Reading side chain swaps in a nanobody against a META domain-containing protein

A tryptophan on a helix is the lone aromatic residue at this site on a META domain-containing protein from Leifsonia. The rest of the site consists of strands and of loops bearing several charged side chains. Nothing here is measured in a lab: both the structures and the effects of the swaps are computed predictions.

The target sequence is: MNRTRSAALTAILAAGLALTACTPQGGDVPGKWGSTDPGEPNLIINANGSYSGSDGCNTMKGTGTISGNTIDLGTVAMTKKVCNGVDTWMSTAASGKVDGNVMTVYDSSGARIGTIDRDD

The starting nanobody is: QVQLVESGGGVVQPGRSLRLSCAASGFDIGDYRMGWYRQAPGKQRELVASIAADGDSANYADSVKGRFTISRDNSKNTMYLQMNSLKPEDTAVYYCATLNIASGRGTRYDHWGQGTQVTVSS

Modelled complex:
Amino acid sequence: MNRTRSAALTAILAAGLALTACTPQGGDVPGKWGSTDPGEPNLIINANGSYSGSDGCNTMKGTGTISGNTIDLGTVAMTKKVCNGVDTWMSTAASGKVDGNVMTVYDSSGARIGTIDRDD
Amino acid sequence: QVQLVESGGGVVQPGRSLRLSCAASGFDIGDYRMGWYRQAPGKQRELVASIAADGDSANYADSVKGRFTISRDNSKNTMYLQMNSLKPEDTAVYYCATLNIASGRGTRYDHWGQGTQVTVSS
Repeated sequence: MNRTRSAALTAILAAGLALTACTPQGGDVPGKWGSTDPGEPNLIINANGSYSGSDGCNTMKGTGTISGNTIDLGTVAMTKKVCNGVDTWMSTAASGKVDGNVMTVYDSSGARIGTIDRDD
Repeated sequence: QVQLVESGGGVVQPGRSLRLSCAASGFDIGDYRMGWYRQAPGKQRELVASIAADGDSANYADSVKGRFTISRDNSKNTMYLQMNSLKPEDTAVYYCATLNIASGRGTRYDHWGQGTQVTVSS
């Protein structure tokens, strides 16, 4: 039998060393993020990708997709209050990437809009 | 030691422009979201504008939208506020600050400048 097919599978496994996704260090997306103090952004992310929280003014909720150390928030349901003096930078959040105890948050254009710490 | 120093304030007539600078030393502003705040005598301090660490996103108070532009140059460790079409109600001490919201313990702005006075009067 042709060992080339076994080598091709090996190469696919080597290319599927997106396998780096198989060994993420400290990249646990589910948990509590940020702060519930007034004006502070926060997210609670469940293992199934569902989430709830706030941008410091308006509530945020939805069901996202977790991939390795990232989450795509999908469609974010938000209330529409006005809070003068609150920096609502997380209101445009579309995705997050976890590195240890820090989540970097991005908008739908891929712009880095801020960070939030793991809350525990 | 960590320091933020504002400059560029002054006395101007309504309708004129000023550009504020916030120079940082002792740390890299590229790691932080930053903001401009202002406080008029007898009033609470208010957010004027904030900007993401890489400069890709900015947020503004309604009272300054369309007149003020926040920006940053991380290679110079400096943040700016361009203030156009100034009004008497913009009179205040302007402060720059870092925002560190990476702590679940209710992290607020970690560092504040000493402020620069802006006075808009005829």

Numbering runs sequentially along each chain, with no antibody scheme. At the start, binder Arg33 in CDR1 forms a salt bridge with target Asp87, rests against target Trp89 and hydrogen bonds to the backbone of target Ile113. Binder Ser50 and Asn59 in CDR2 also hydrogen bond to that aspartate, while CDR3 meets target Asp117. Every swap is in the binder, and each variant is compared with the baseline, the best design so far.

Variant 1 changes isoleucine 101 to valine and glycine 106 to arginine, and predicted binding is about the same. In CDR3, the shorter valine gives up a faint contact with target Thr115, while the arginine hydrogen bonds to target Ser35 and makes a backbone hydrogen bond with target Asp117. The added contacts bring no net gain, so the start remains the baseline.

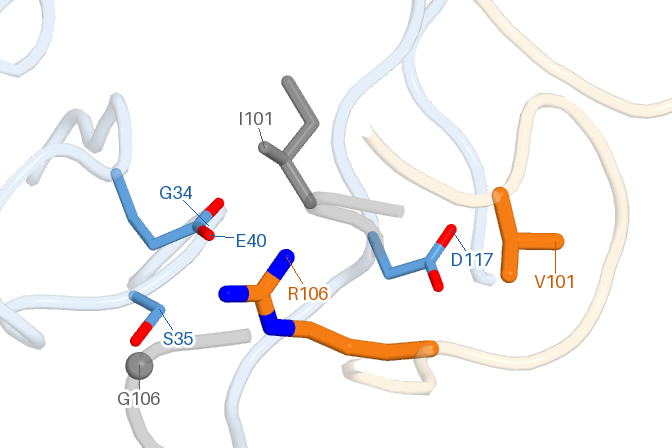
Glycine 106 to arginine and isoleucine 101 to valine near target Ser35 and Asp117, with the old binder laid onto the new pose, old side chains gray, new ones orange and target residues blue. Dashes in these pictures mark polar contacts in a single prediction; only those that persist from model to model count as bonds in the text.

Variant 2 pairs serine 50 to asparagine with alanine 102 to arginine, and predicted binding is far weaker. In the baseline, binder Ser50 hydrogen bonds to target Asp87 and binder Ala102 sits against target Asp117. The variant has no reliable modelled placement, so its contacts are unknown, but either larger side chain could crowd a close fit.

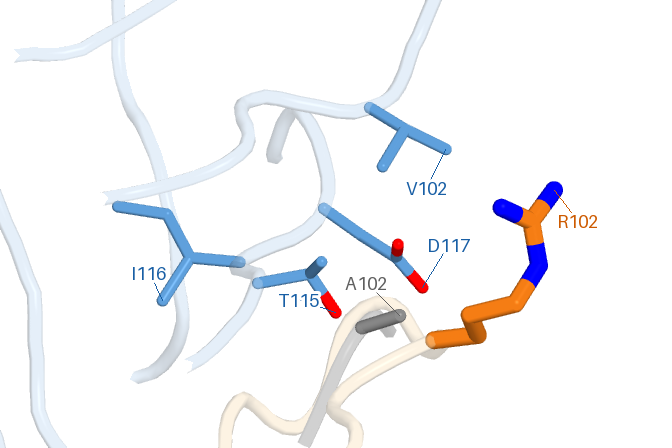
Alanine 102 to arginine, shown with target Val102, Thr115, Ile116 and Asp117.

With serine 50 to methionine and glycine 106 to serine, variant 3 is predicted to bind much more weakly. No trustworthy complex emerges. Methionine cannot replace the hydroxyl's bond to target Asp87, and since the glycine only grazes target Glu40, I suspect position 50 more.

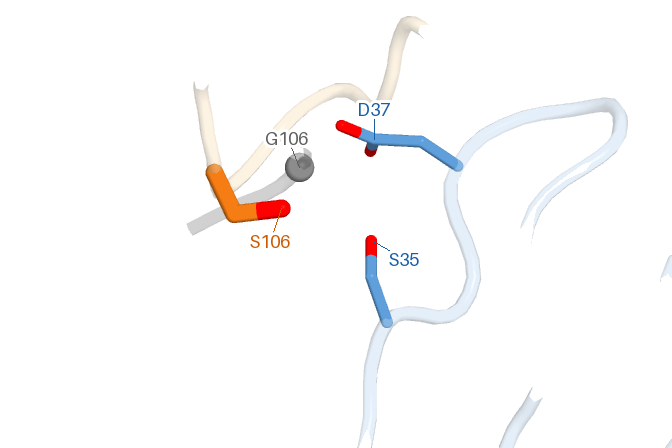
Glycine 106 to serine near target Ser35 and Asp37, with the variant laid onto the baseline pose.

Variant 4 takes serine 50 to lysine and glycine 104 to tyrosine, and predicted binding weakens sharply. Lysine might seem a natural partner for target Asp87, but it is probably too long for a place where serine already reaches. The tyrosine adds bulk where CDR3 skims target Asp117 and Arg118. With the docking uncertain, either could be responsible.

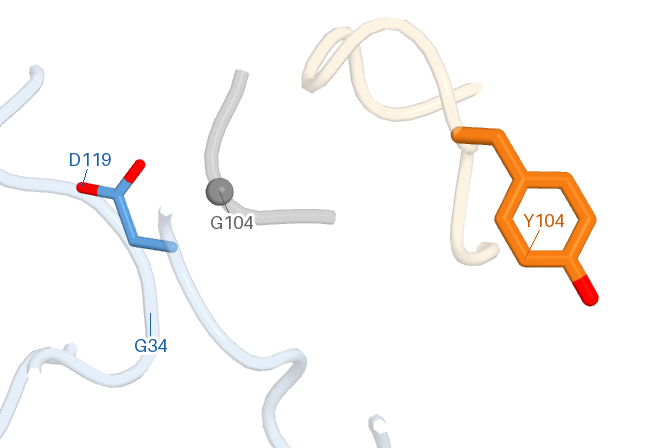
Glycine 104 to tyrosine near target Gly34 and Asp119, overlaid on the baseline pose.

Alanine 53 to arginine and serine 57 to isoleucine, both in CDR2, give variant 5 far weaker predicted binding. The original residues lightly touch target Arg112 and Ile113, respectively, and the variant finds no dependable position. An arginine beside the target's own arginine may bring both repulsion and crowding.

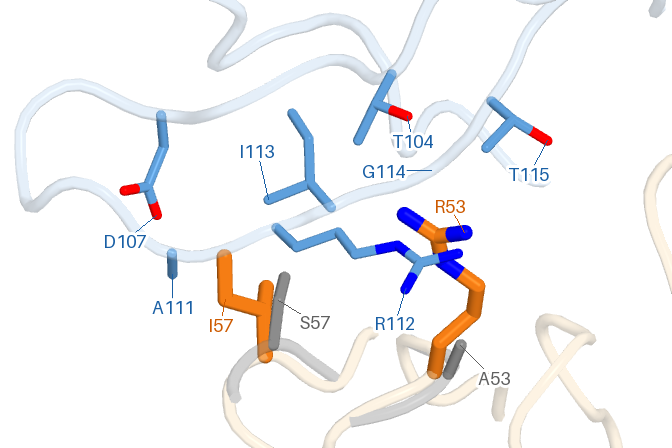
Serine 57 to isoleucine and alanine 53 to arginine, placed on the baseline pose near target Ala111, Arg112 and Ile113.

Variant 6 swaps arginine 33 to tyrosine and tyrosine 109 to glutamate, and binding is predicted to be much weaker. Binder Tyr109 has no consistent target contact in this baseline, whereas binder Arg33 links target Asp87, Trp89 and Ile113. A tyrosine cannot form that salt bridge, which is the likelier cause, although the new complex is too uncertain to inspect.

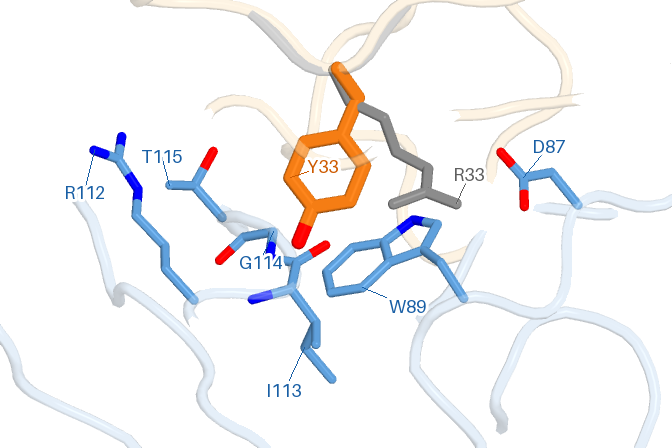
Arginine 33 to tyrosine among target Asp87, Trp89 and Ile113, overlaid on the baseline pose.

In variant 7, glycine 106 to isoleucine and arginine 108 to threonine leave predicted binding essentially unchanged. Both old CDR3 residues brush target Glu40, neither new one keeps a regular contact, and the binder shifts on the target. Those glancing contacts seem to count for little here, and the baseline stays.

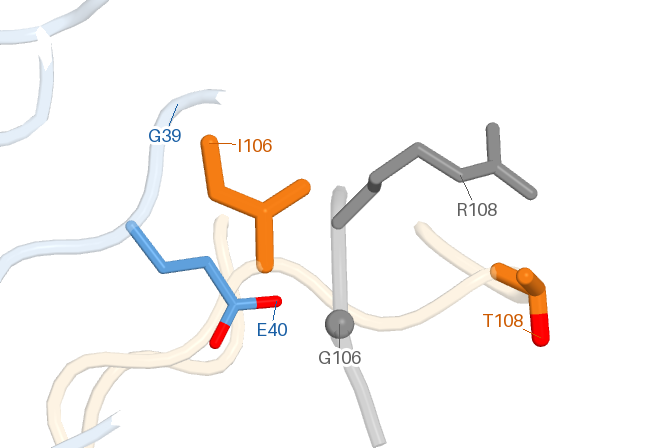
Glycine 106 to isoleucine and arginine 108 to threonine near target Gly39 and Glu40, with the old binder laid onto the new pose.

Variant 8 combines serine 50 to histidine with aspartate 54 to alanine, making predicted binding far weaker. There is no credible arrangement to read contacts from. A ring may not fit where serine meets target Asp87, and the alanine removes a negative charge from the edge of target Arg112.

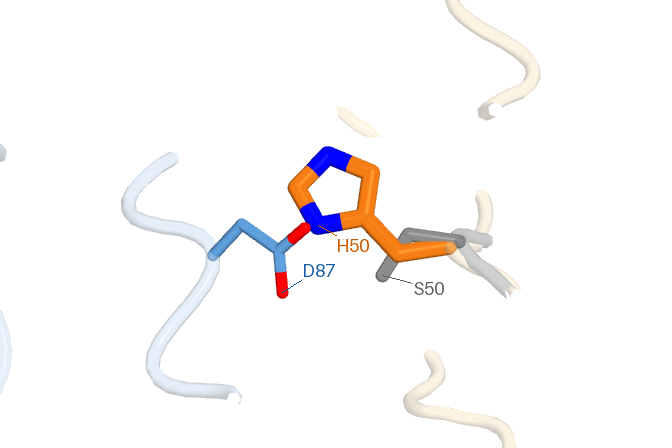
Serine 50 to histidine beside target Asp87, superimposed on the baseline pose.

For variant 9, the swaps are serine 50 to threonine and asparagine 59 to serine, and predicted binding is much weaker. Both original residues hydrogen bond to target Asp87, and both replacements could in principle do so, yet the binder no longer settles into a clear position. Threonine's extra methyl or serine's shorter reach may spoil the geometry.

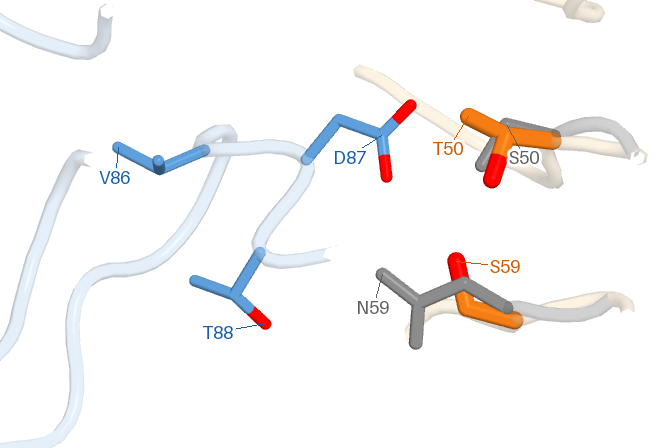
Asparagine 59 to serine and serine 50 to threonine, set on the baseline pose by target Val86, Asp87 and Thr88.

Arginine 33 to lysine and aspartate 56 to arginine leave variant 10 with far weaker predicted binding. Its placement is unresolved. Lysine keeps the charge but lacks the flat, branched head that probably lets arginine reach target Asp87 and the Ile113 backbone together. The second swap reverses a charge that lies against target Ala111, next to Arg112, and may also contribute.

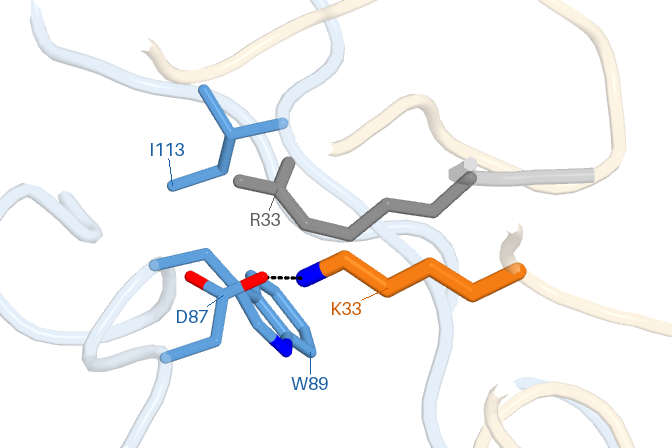
Arginine 33 to lysine, shown with target Asp87, Trp89 and Ile113.

Variant 11 carries serine 50 to isoleucine and arginine 108 to histidine, and it is expected to bind far more weakly. No convincing complex forms in the prediction. Binder Arg108 only brushes target Glu40 and is replaced without net cost in variant 7, so putting a branched hydrocarbon against target Asp87 looks like the greater problem.

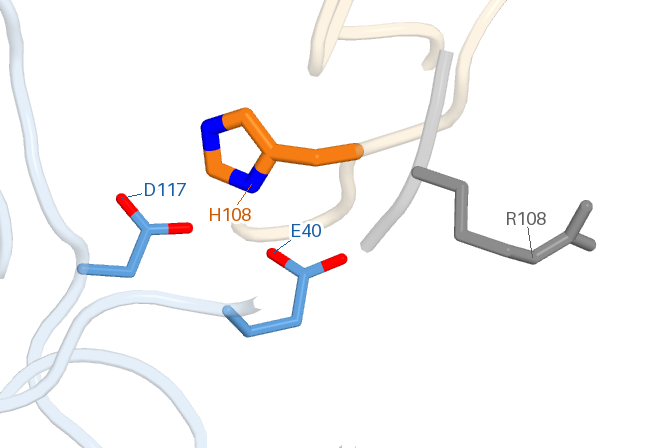
Arginine 108 to histidine near target Glu40 and Asp117, overlaid on the baseline pose.

Variant 12 changes arginine 105 to lysine and glycine 106 to arginine, and predicted binding holds roughly level. Neither new CDR3 residue engages the target steadily, so the contacts of binder Arg106 in variant 1 do not recur. Elsewhere, binder Asp54 gains a salt bridge with target Arg112, but the starting design is still the baseline.

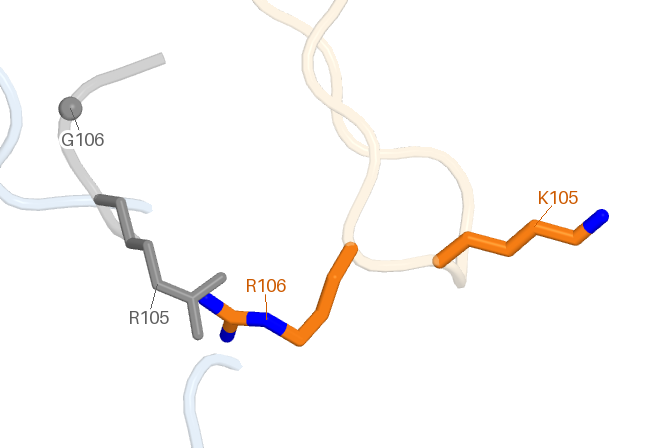
Glycine 106 to arginine and arginine 105 to lysine, with the old binder laid onto the new pose.

Variant 13 joins alanine 53 to arginine with serine 103 to arginine, and predicted binding is greatly weakened. The first swap again puts a positive charge near target Arg112, and the second alters a CDR3 residue that has a backbone hydrogen bond with target Asp117. Without a dependable structure, their effects cannot be separated.

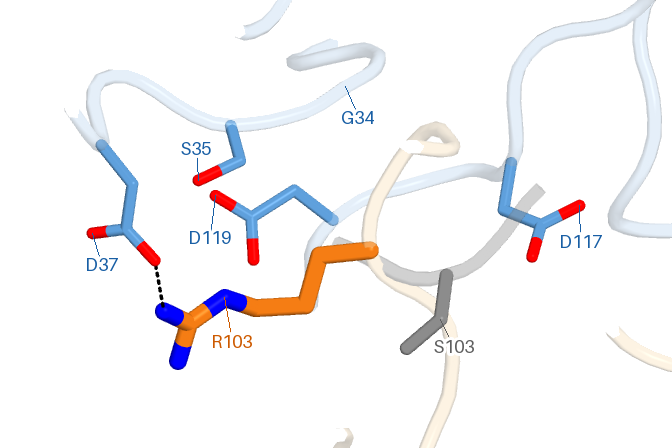
Serine 103 to arginine, shown with target Ser35, Asp37, Asp117 and Asp119.

With asparagine 59 to isoleucine and threonine 107 to serine, variant 14 has stronger predicted binding. Binder position 59 trades its hydrogen bond to target Asp87 for contact with target Trp89, whose broad ring suits a hydrophobic partner. In CDR3, where threonine only grazes target Glu40, serine sits against target Pro41 and hydrogen bonds to the backbone of target Thr115, perhaps because it can tuck in closer. Either swap could supply the gain, and both enter the new baseline.

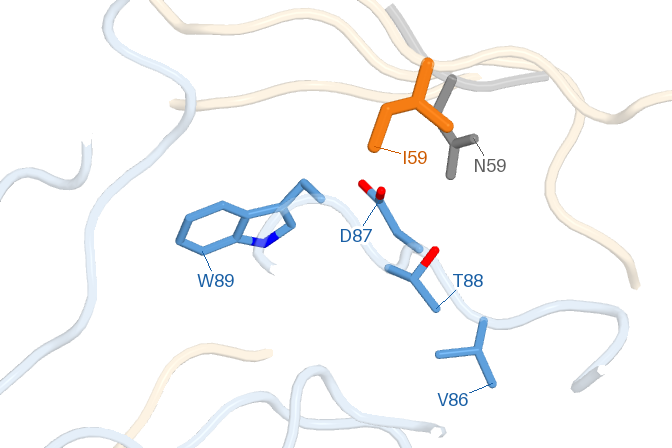
Asparagine 59 to isoleucine beside target Val86, Asp87, Thr88 and Trp89.

Variant 15 takes aspartate 31 to tryptophan and glycine 104 to lysine, and predicted binding is weaker. Neither original residue has a steady target contact in the new baseline. The tryptophan in CDR1 just reaches target Arg112, the lysine finds no lasting partner, and the binder shifts. These contacts do not explain the loss well, and neither swap is kept.

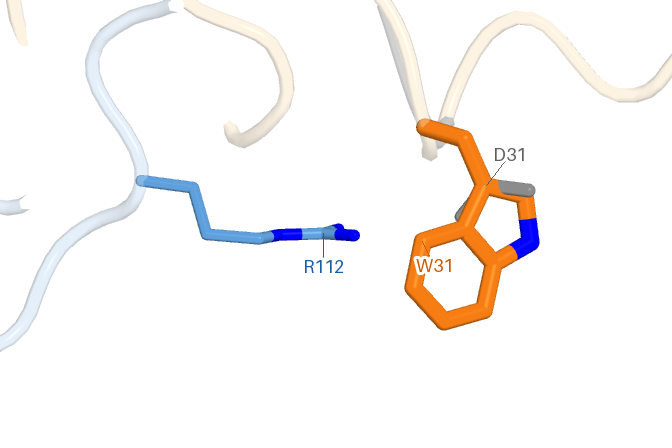
Aspartate 31 to tryptophan near target Arg112, with the old binder laid onto the new pose.

In variant 16, alanine 53 to proline and tyrosine 109 to tryptophan make predicted binding stronger. The alanine has no regular contact, whereas proline lays its compact, uncharged ring against target Arg112 and Ile113 and may also stiffen CDR2. Binder Tyr109 by now touches and hydrogen bonds to target Asp87, and tryptophan keeps only the packing. Framework Leu47 of the binder gains a backbone-to-backbone hydrogen bond with target Gly85, while binder Arg108 loses a salt bridge it has acquired with target Glu40. The credit cannot be divided, and this variant becomes the baseline.

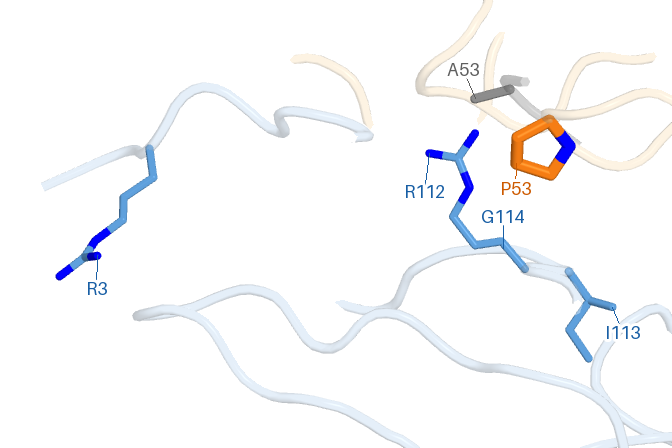
Alanine 53 to proline beside target Arg112, Ile113 and Gly114.

Variant 17 swaps aspartate 31 to glutamate and tryptophan 109 to tyrosine, and binding is predicted to be stronger. Where aspartate hardly reaches target Arg112, glutamate is one methylene longer and forms a salt bridge. The returning tyrosine restores its hydrogen bond to target Asp87. Both plausibly help, and both are kept.

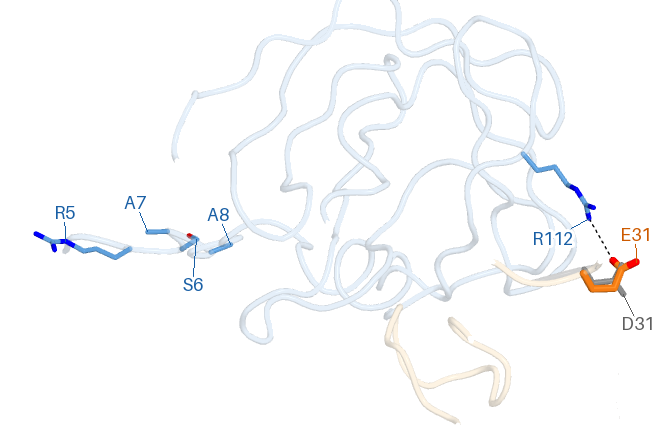
Aspartate 31 to glutamate, shown with target Arg112 and the stretch from Arg5 to Ala8.

Variant 17 is the best design overall, with a confidently modelled interface and far stronger predicted binding than the start. It carries aspartate 31 to glutamate, alanine 53 to proline, asparagine 59 to isoleucine and threonine 107 to serine.

Its sequence is: QVQLVESGGGVVQPGRSLRLSCAASGFDIGEYRMGWYRQAPGKQRELVASIAPDGDSAIYADSVKGRFTISRDNSKNTMYLQMNSLKPEDTAVYYCATLNIASGRGSRYDHWGQGTQVTVSS

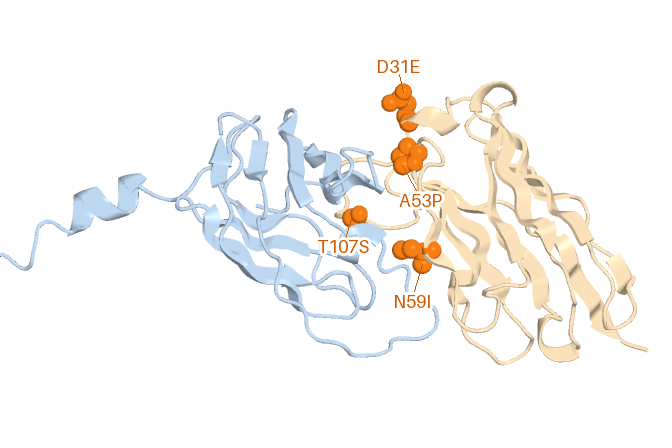
The whole final complex, with the target pale blue, the binder pale orange and the side chains that differ from the start as orange spheres.

What the predictions favor first is a precise polar fit around target Asp87: arginine at binder position 33, serine at 50 and tyrosine at 109, with Leu47 lying along the same target loop. Next door, target Trp89 takes hydrophobic company from binder Ile59 and Leu99. Around target Arg112, the favored pattern is acidic residues that can reach it, binder Glu31 and Asp54, plus a compact proline at 53. CDR3 holds target Thr115 and Asp117 largely through hydrogen bonds involving backbone, helped by binder Asn100 and the small Ser107, while binder Arg108 pairs with target Asp37 and Glu40.

The predictions argue against enlarging binder Ser50, replacing Arg33 even with lysine, or putting arginine at 53. Each warning rests on paired swaps, so its weight comes from repetition, and that is greatest for Ser50. Larger side chains at binder position 106 bring no predicted benefit in the variants tried.